Biochemist: A phenylalanine on a loop of this protein-tyrosine-phosphatase sits among side chains from two helices and the tail of a 65-residue minibinder.

The target sequence is: MRALVVCLGNICRSPIGEGLLKHHAALTGLPLTVDSAGTSGWHQGDLPDERSIAVMKHHGHDIRDQRSRALTQEDLYLFDFILVMDEQNEQDVMALGHGTARVARFVPGQDVPDPYFGGTNGFETVYTMVDQAAQNWIKEWHTTKL

The starting binder is: QSADERRLEALLAKPIEDMTAEDMAELTDLQIARPEIFSPEEKAEYKRRLREMWRRHAAGEITPP

Predicted complex (target, then binder):
């Protein structure tokens, strides 16, 4: 199983999603390759946002090995799932083209809010939403016929 | 009407061209903490303002708080 987590900048939301999917896959013994990317290349090569690093560290995770990158058309064929954080991300992935990956919301039926312009409390809210959704994806992938 | 609802109305009553990074931070914090107080129209306006703030940031016109 190969999953790509996508948000706008690949510094706030998708790094949390990548880290939590890796954590829960390892904890439950699911073979999973996870990466993340941004619909923009604006932060190419950057570390995750320091507030994302801090909220993840507070919960016992280290995401400082991650670097932001732009989503590419090739990604549409390299992953089984592309998990987007909000409606705009979904539209941007679809505008890039059609591939073999299944495009779905990371939190089904909801937008994960963009915390970039707000205070640190928004990063805790994002963490909580994404952590629950990551656990749900891992459970679903365990029950899928392989 | 709660204090948060009055603050939301005040923030959105500002023309978008007059909105500061601090105003956007308050609006973002309200959207995240209290999404239920936003009407559908207010949610759409929040998303429009968020997109514009990203555009200004990418252009070097503002610094996030």
């Amino acid at each position: 199983m190969r999953a790509l987590v996508v948000c706008l900048g690949n510094i706030c939301r998708s790094p949390i999603g990548e880290g939590l999917l890796k954590h829960h896959a390892a904890l439950t013994g699911l073979p999973l390759t996870v990466d993340s990317a941004g619909t923009s290349g604006w932060h190419q090569g950057d570390l995750p946002d320091e507030r994302s690093i801090a909220v993840m560290k507070h919960h016992g995770h280290d995401i400082r090995d991650q670097r932001s990158r732009a989503l590419t058309q090739e990604d549409l064929y390299l992953f089984d799932f592309i998990l987007v954080m909000d409606e705009q991300n979904e539209q941007d992935v679809m505008a890039l083209g059609h591939g073999t990956a299944r495009v779905a919301r990371f939190v089904p039926g909801q937008d994960v809010p963009d915390p970039y312009f707000g205070g640190t409390n928004g990063f805790e809210t994002v963490y909580t939403m994404v952590d629950q959704a990551a656990q749900n994806w891992i459970k679903e992938w365990h029950t899928t016929k392989l | 009407q709660s204090a948060d609802e009055r603050r939301l109305e005040a923030l959105l009553a500002k023309p978008i061209e007059d909105m500061t990074a601090e105003d956007m931070a308050e609006l973002t914090d309200l959207q995240i903490a209290r999404p239920e107080i936003f009407s559908p129209e207010e949610k759409a306006e929040y998303k429009r303002r968020l997109r514009e703030m990203w555009r200004r940031h990418a252009a070097g016109e503002i610094t996030p708080p």

How are substitutions judged?

Structural biologist: Structures and effects on binding are all computed, not measured. Each round alters the best design so far, and its substitutions carry forward only if the prediction improves.

Biochemist: The first round changes the binder's T to M at position 28 and I to M at position 62. T28, in helix 2, touches target F117 and G118, and I62, in the tail, touches F117. How does binding fare?

Structural biologist: It is predicted to be greatly impaired. The binder has no reliable placement, so there are no new contacts to interpret. Longer side chains may crowd the target loop.

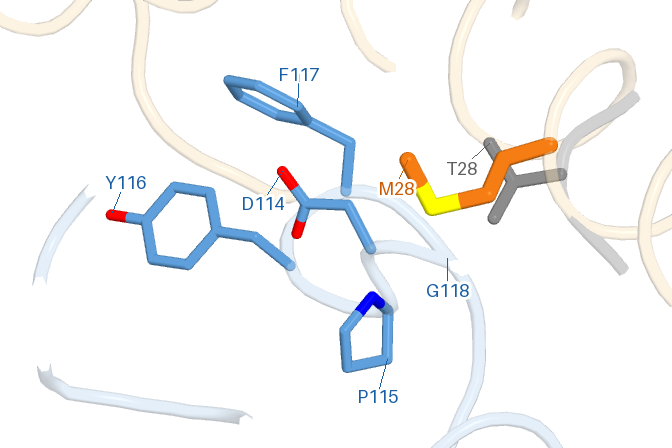
T to M at position 28 near target F117 and G118, with the old side chain gray, the new one orange and target residues blue. Dashes in these pictures mark polar contacts in a single prediction; the text goes by what most predictions agree on, which may be fewer bonds.

Biochemist: Next come I to L at position 32 and L to Y at position 50. I32 rests against target P113, P115, G122 and T125, and L50, in helix 3, against D114 and F117. Stronger or weaker?

Structural biologist: Much weaker, by prediction, with no dependable bound structure. Both sites may be sensitive to shape, but the effects cannot be separated.

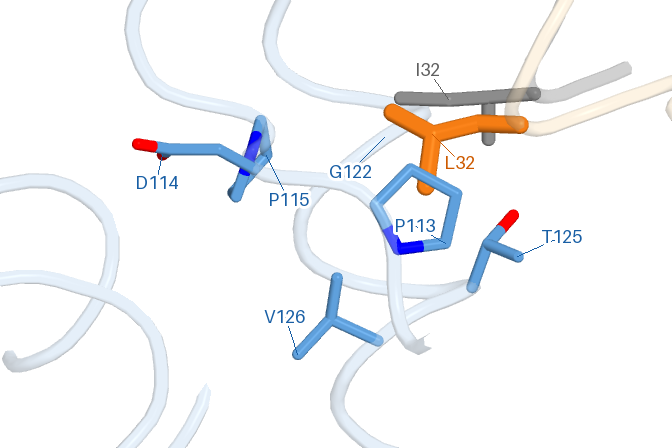
I to L at position 32, near target P113, P115, G122 and T125.

Biochemist: Now I to L at position 32 accompanies W to F at position 54. W54 contacts target L8, W42, Y116 and F117 and hydrogen-bonds to D114. A better or worse binder?

Structural biologist: A far worse one is expected, again without a trustworthy placement. Phenylalanine cannot donate that hydrogen bond, though L32 could also be responsible.

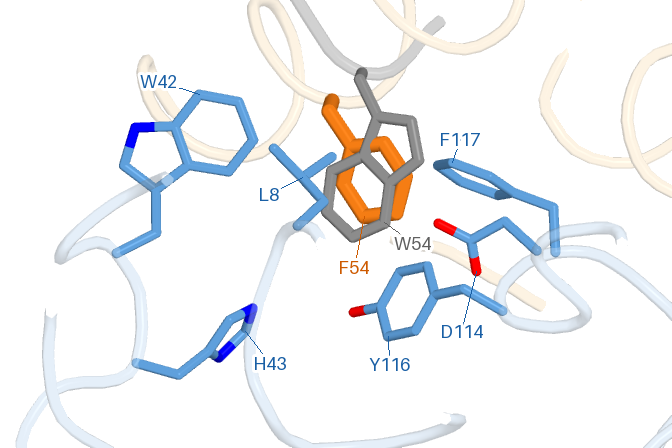
W to F at position 54, near target W42, D114 and Y116.

Biochemist: Characterise W to R at position 54, in that same pocket, with T to S at position 63, a tail residue without lasting target contact.

Structural biologist: Predicted binding improves, and both carry forward. R54 still touches target L8, W42, Y116 and F117, while forming a salt bridge with D114 and a hydrogen bond to H43. Binder R55 also reaches W42. Since S63 stays unengaged, the likelier explanation is arginine, whose long stem packs while its charged tip meets the aspartate.

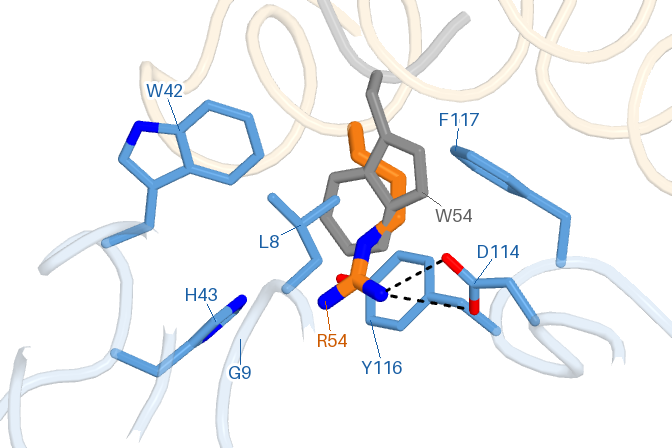
W to R at position 54, near target W42, H43 and D114.

Biochemist: Take A to V at position 25, which grazes target F117 and G118, and R to Q at position 54, the partner of D114. A stronger or weaker candidate?

Structural biologist: Far weaker, the prediction suggests. V25 meets F117. Q54 touches W42 and Y116 and hydrogen-bonds to D114, but gives up L8, H43, F117 and the salt bridge. Those losses may contribute, as may valine's poor fit to helices.

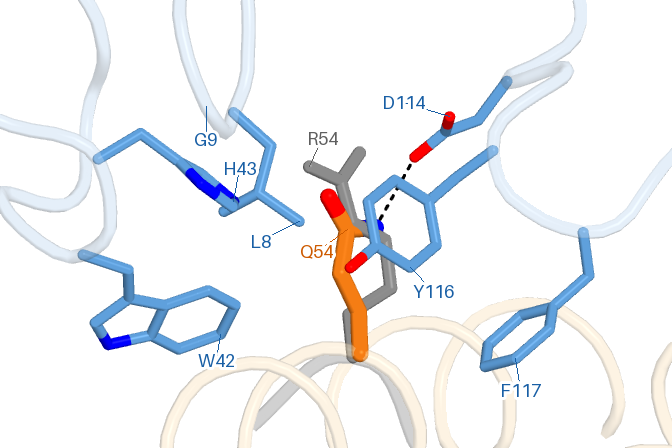
R to Q at position 54, near target W42, H43 and D114.

Biochemist: Suppose A to V at position 25 comes with D to Q at position 29, where D29 hydrogen-bonds to the backbone of target G119. Better or worse?

Structural biologist: Much worse, as modelled. V25 again meets F117, but Q29 only brushes G118, and binder I32 leaves P113, G122 and T125. The lost hydrogen bond may help seat helix 2.

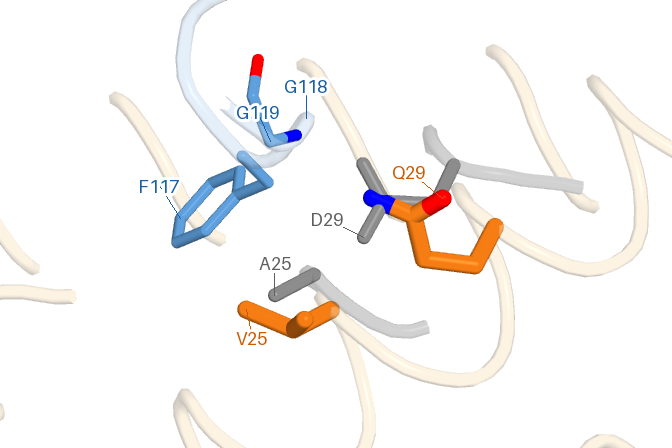
D to Q at position 29 and A to V at position 25, near target F117, G118 and G119.

Biochemist: What follows from M to F at position 24 and H to A at position 57? M24 touches target F117, while H57 lies against Y116 and hydrogen-bonds to it.

Structural biologist: Improved binding is predicted, making this the best design so far. F24 keeps the F117 contact, and A57 touches Y116 without the hydrogen bond. That bond looks dispensable, but the contacts don't explain the gain.

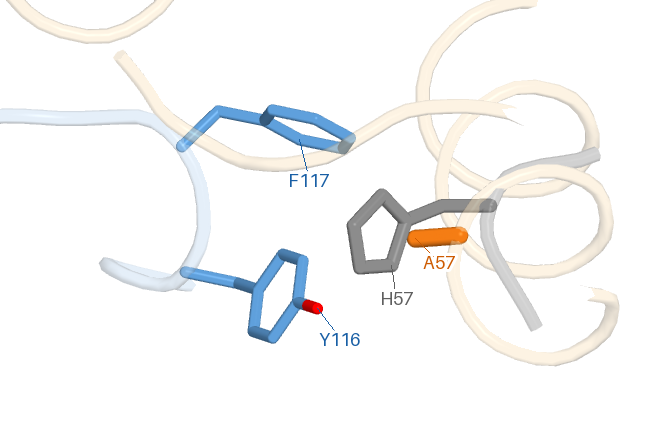
H to A at position 57, near target Y116 and F117.

Biochemist: Would I to V at position 32, against target P113, G122 and T125, with I to W at position 62, against F117, be stronger or weaker?

Structural biologist: Much weaker in the prediction, and no bound arrangement is convincing. Valine may underfill its site, or tryptophan may crowd the tail.

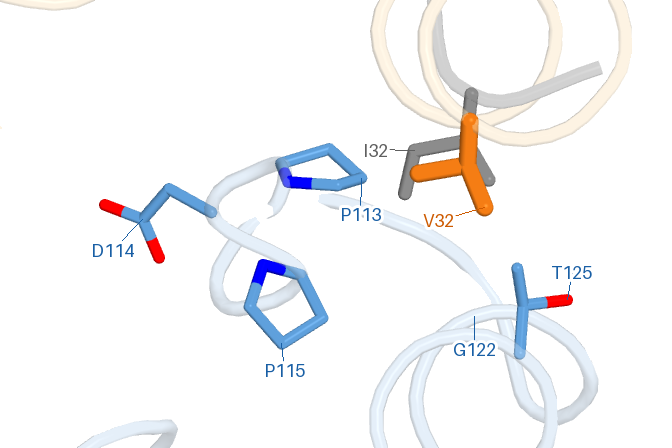
I to V at position 32, near target P113, G122 and T125.

Biochemist: Then there is I to V at position 16, a loop residue with no stable target contact, and F to M at position 24, restoring methionine beside target F117. Better or worse?

Structural biologist: A better predicted binder, so both are kept. M24 touches F117, and V16 remains unengaged. Binder P65 gains contact with target R51, while binder R54 nears the similarly charged target R13. The cause is unclear, though the result hints that F24 is not behind the earlier gain.

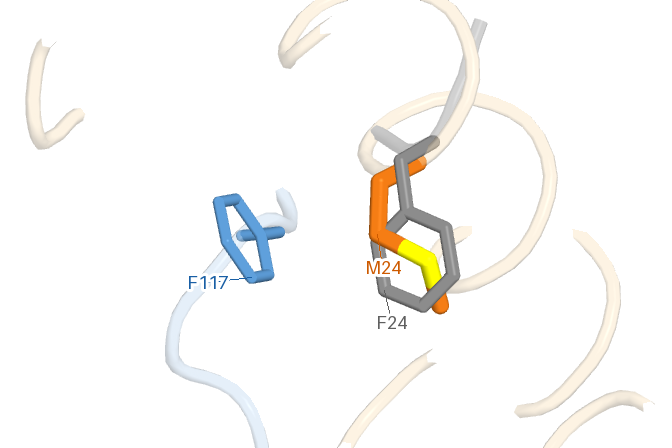
F to M at position 24, beside target F117.

Biochemist: Characterise T to E at position 28, which touches target F117 and G118, with L to T at position 50, which touches D114 and F117.

Structural biologist: Computed binding is severely impaired. E28 adds contact with P115 and hydrogen bonds to the backbone of Y116 and F117, but puts a negative charge near D114. T50 loses F117. Repulsion and lost hydrophobic cover plausibly outweigh the new bonds.

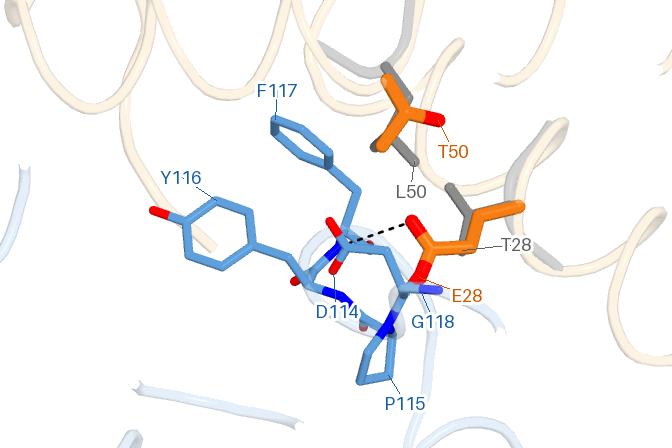
T to E at position 28 and L to T at position 50, near target D114, Y116 and F117.

Biochemist: And L to T at position 50 with P to Y at position 64, where the proline just skims target Y116? Stronger or weaker?

Structural biologist: Weaker, as modelled. Y64 lies against Y116 and F117 and hydrogen-bonds to the latter's backbone. However, binder T50 and I62 lose F117, and A57 loses Y116. The new tail contacts apparently don't compensate.

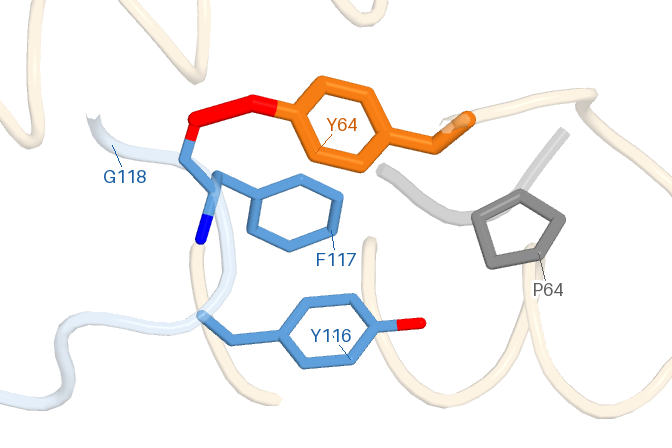
P to Y at position 64, near target Y116, F117 and G118.

Biochemist: Assess I to L at position 32 with A to G at position 57. The old residues touch the target's P113, G122 and T125 patch and Y116, respectively.

Structural biologist: A far worse binder is predicted. L32 retains only P113, G57 hardly reaches Y116, and binder P65 loses its contacts. Leucine's branching may suit the patch poorly, and glycine may loosen helix 3.

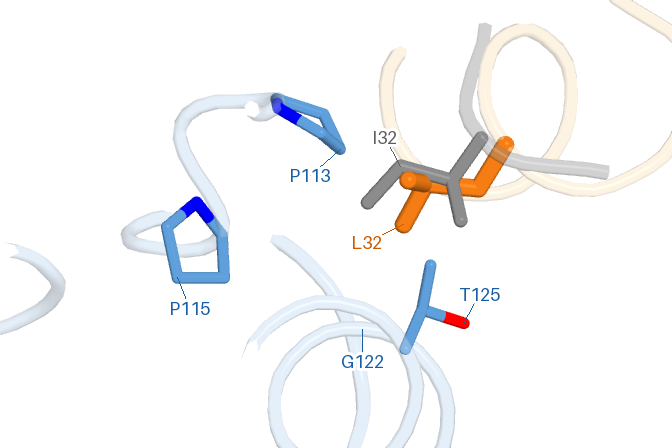
I to L at position 32, near target P113, G122 and T125.

Biochemist: What happens with M to F at position 24, beside target F117, and R to Y at position 54, which bonds with H43 and D114?

Structural biologist: Predicted binding falls sharply. F24 holds F117. Y54 fills the pocket and hydrogen-bonds to D114, but lacks the salt bridge and the H43 bond. Binder K47 and R51 also lose salt bridges to target D111 and D92. A rigid ring may fit here less well than a flexible polar chain, although F24 could contribute.

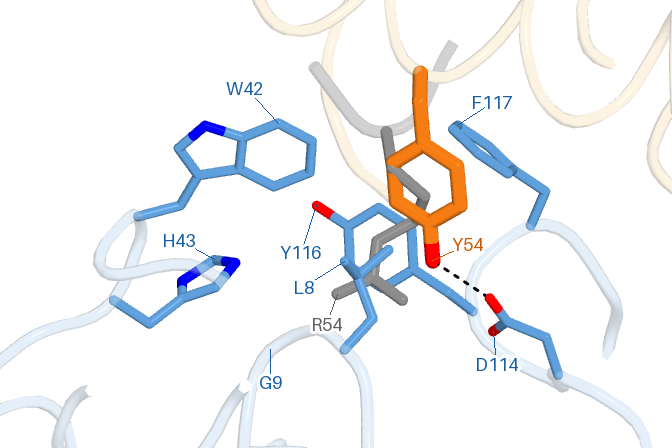
R to Y at position 54, near target W42, H43 and D114.

Biochemist: Now pair A to K at position 25, at the edge of target F117 and G118, with R to Q at position 54, beside D114. Stronger or weaker?

Structural biologist: Neither; it is predicted to be about equivalent, and the best design so far stands. K25 lies along F117 and G118. Q54 touches W42, Y116 and F117 and hydrogen-bonds to D114. The salt bridge therefore seems not to be essential. Lysine may offset a loss that valine does not, though the surrounding design also differs.

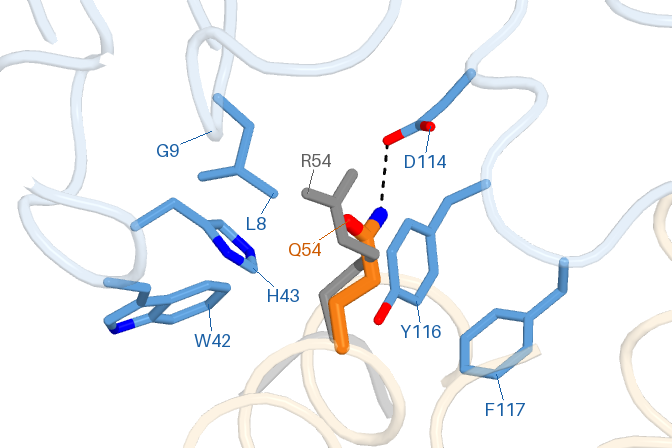
R to Q at position 54, near target W42, D114, Y116 and F117.

Biochemist: Is the binder better or worse with M to Y at position 24, against target F117, and R to V at position 51, which pairs with target D92?

Structural biologist: Much worse, computationally. Y24 keeps F117, but V51 only grazes W42, and binder P65 disengages. Losing the salt bridge is a plausible cause, though not an isolated one.

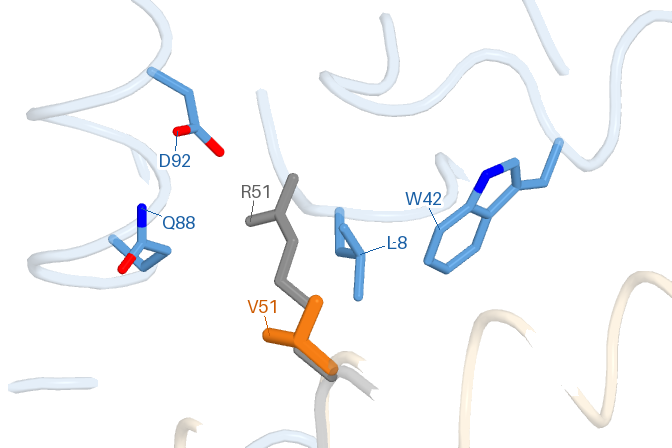
R to V at position 51, near target W42, Q88 and D92.

Biochemist: Characterise I to R at position 32, on the target's P113 patch, with A to P at position 57, on Y116.

Structural biologist: Heavily impaired binding is expected, and the binder's placement is uncertain. Arginine brings length and charge to a mostly nonpolar site, and proline tends to break helices. Either could suffice.

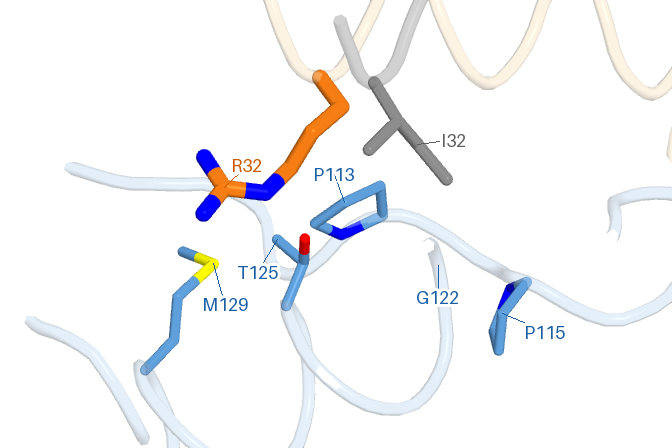
I to R at position 32, near target P113, T125 and M129.

Biochemist: Consider A to W at position 25 and P to F at position 64. A25 only brushes target F117 and G118, as P64 does Y116. Stronger or weaker?

Structural biologist: Far weaker, by prediction. W25 covers F117, G118 and G119, and F64 meets Y116 and F117, yet binder P65 loses target R51 and Y116. The large rings may disturb the existing fit, despite their added contacts.

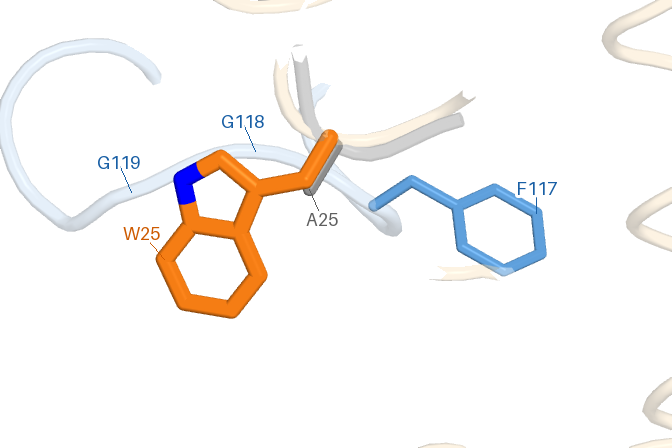
A to W at position 25, near target F117, G118 and G119.

Biochemist: How about M to W at position 53, touching target F117, with A to Y at position 58, touching W42? Better or worse?

Structural biologist: A worse binder, as modelled. Both keep their partners, but binder A57 loses Y116, perhaps because the extra bulk shifts helix 3.

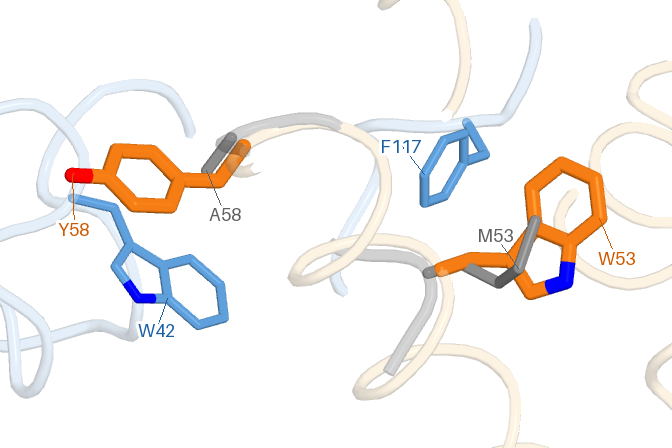
A to Y at position 58 and M to W at position 53, near target W42 and F117.

Biochemist: What is the outcome of R to L at position 51 and P to D at position 65? The arginine pairs with target D92, and the proline rests on target R51, Y116 and F117.

Structural biologist: Predicted binding is impaired. L51 trades the salt bridge for contact with L8, and D65 finds no lasting partner. Either loss could matter.

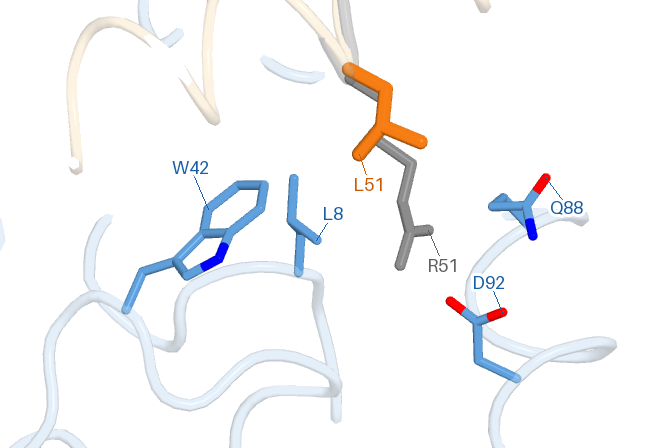
R to L at position 51, near target L8 and D92.

Biochemist: Which design is best overall?

Structural biologist: The one from round nine, with a confidently modelled interface and far better predicted binding than the start. It carries I to V at position 16, W to R at position 54, H to A at position 57 and T to S at position 63.

Its sequence is: QSADERRLEALLAKPVEDMTAEDMAELTDLQIARPEIFSPEEKAEYKRRLREMRRRAAAGEISPP

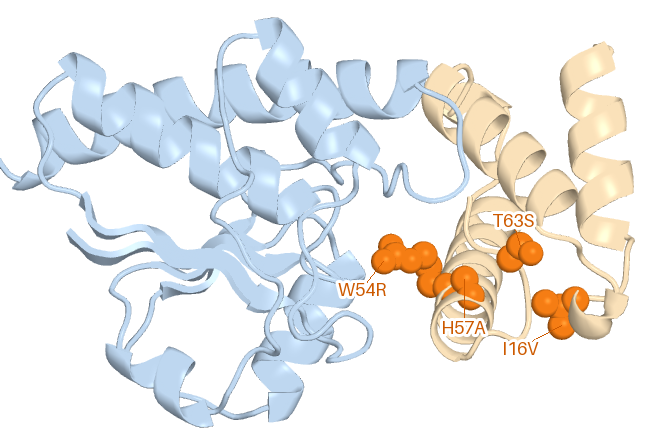
The final complex, with the target pale blue, the binder pale orange and side chains that differ from the start as orange spheres.

Biochemist: So what does this target want from a binder?

Structural biologist: The predictions favor surrounding target F117 with moderately sized, uncharged side chains: binder M24, T28, L50, M53, I62 and P65. They favor isoleucine at position 32 against target P113, G122 and T125, aspartate at 29 for the G119 backbone, and alanines at 57 and 58 against Y116 and W42.

They also favor positive charges facing the target's acids: binder R54 with D114, K47 with E87 and D111, and R51 with D92. Glutamine at 54 looks comparable when accompanied by lysine at 25.

They disfavor an acid near target D114, glycine or proline at binder position 57, replacing I32, and adding large rings around the rim of the site. Because the substitutions come in pairs, each preference at a single position remains an inference.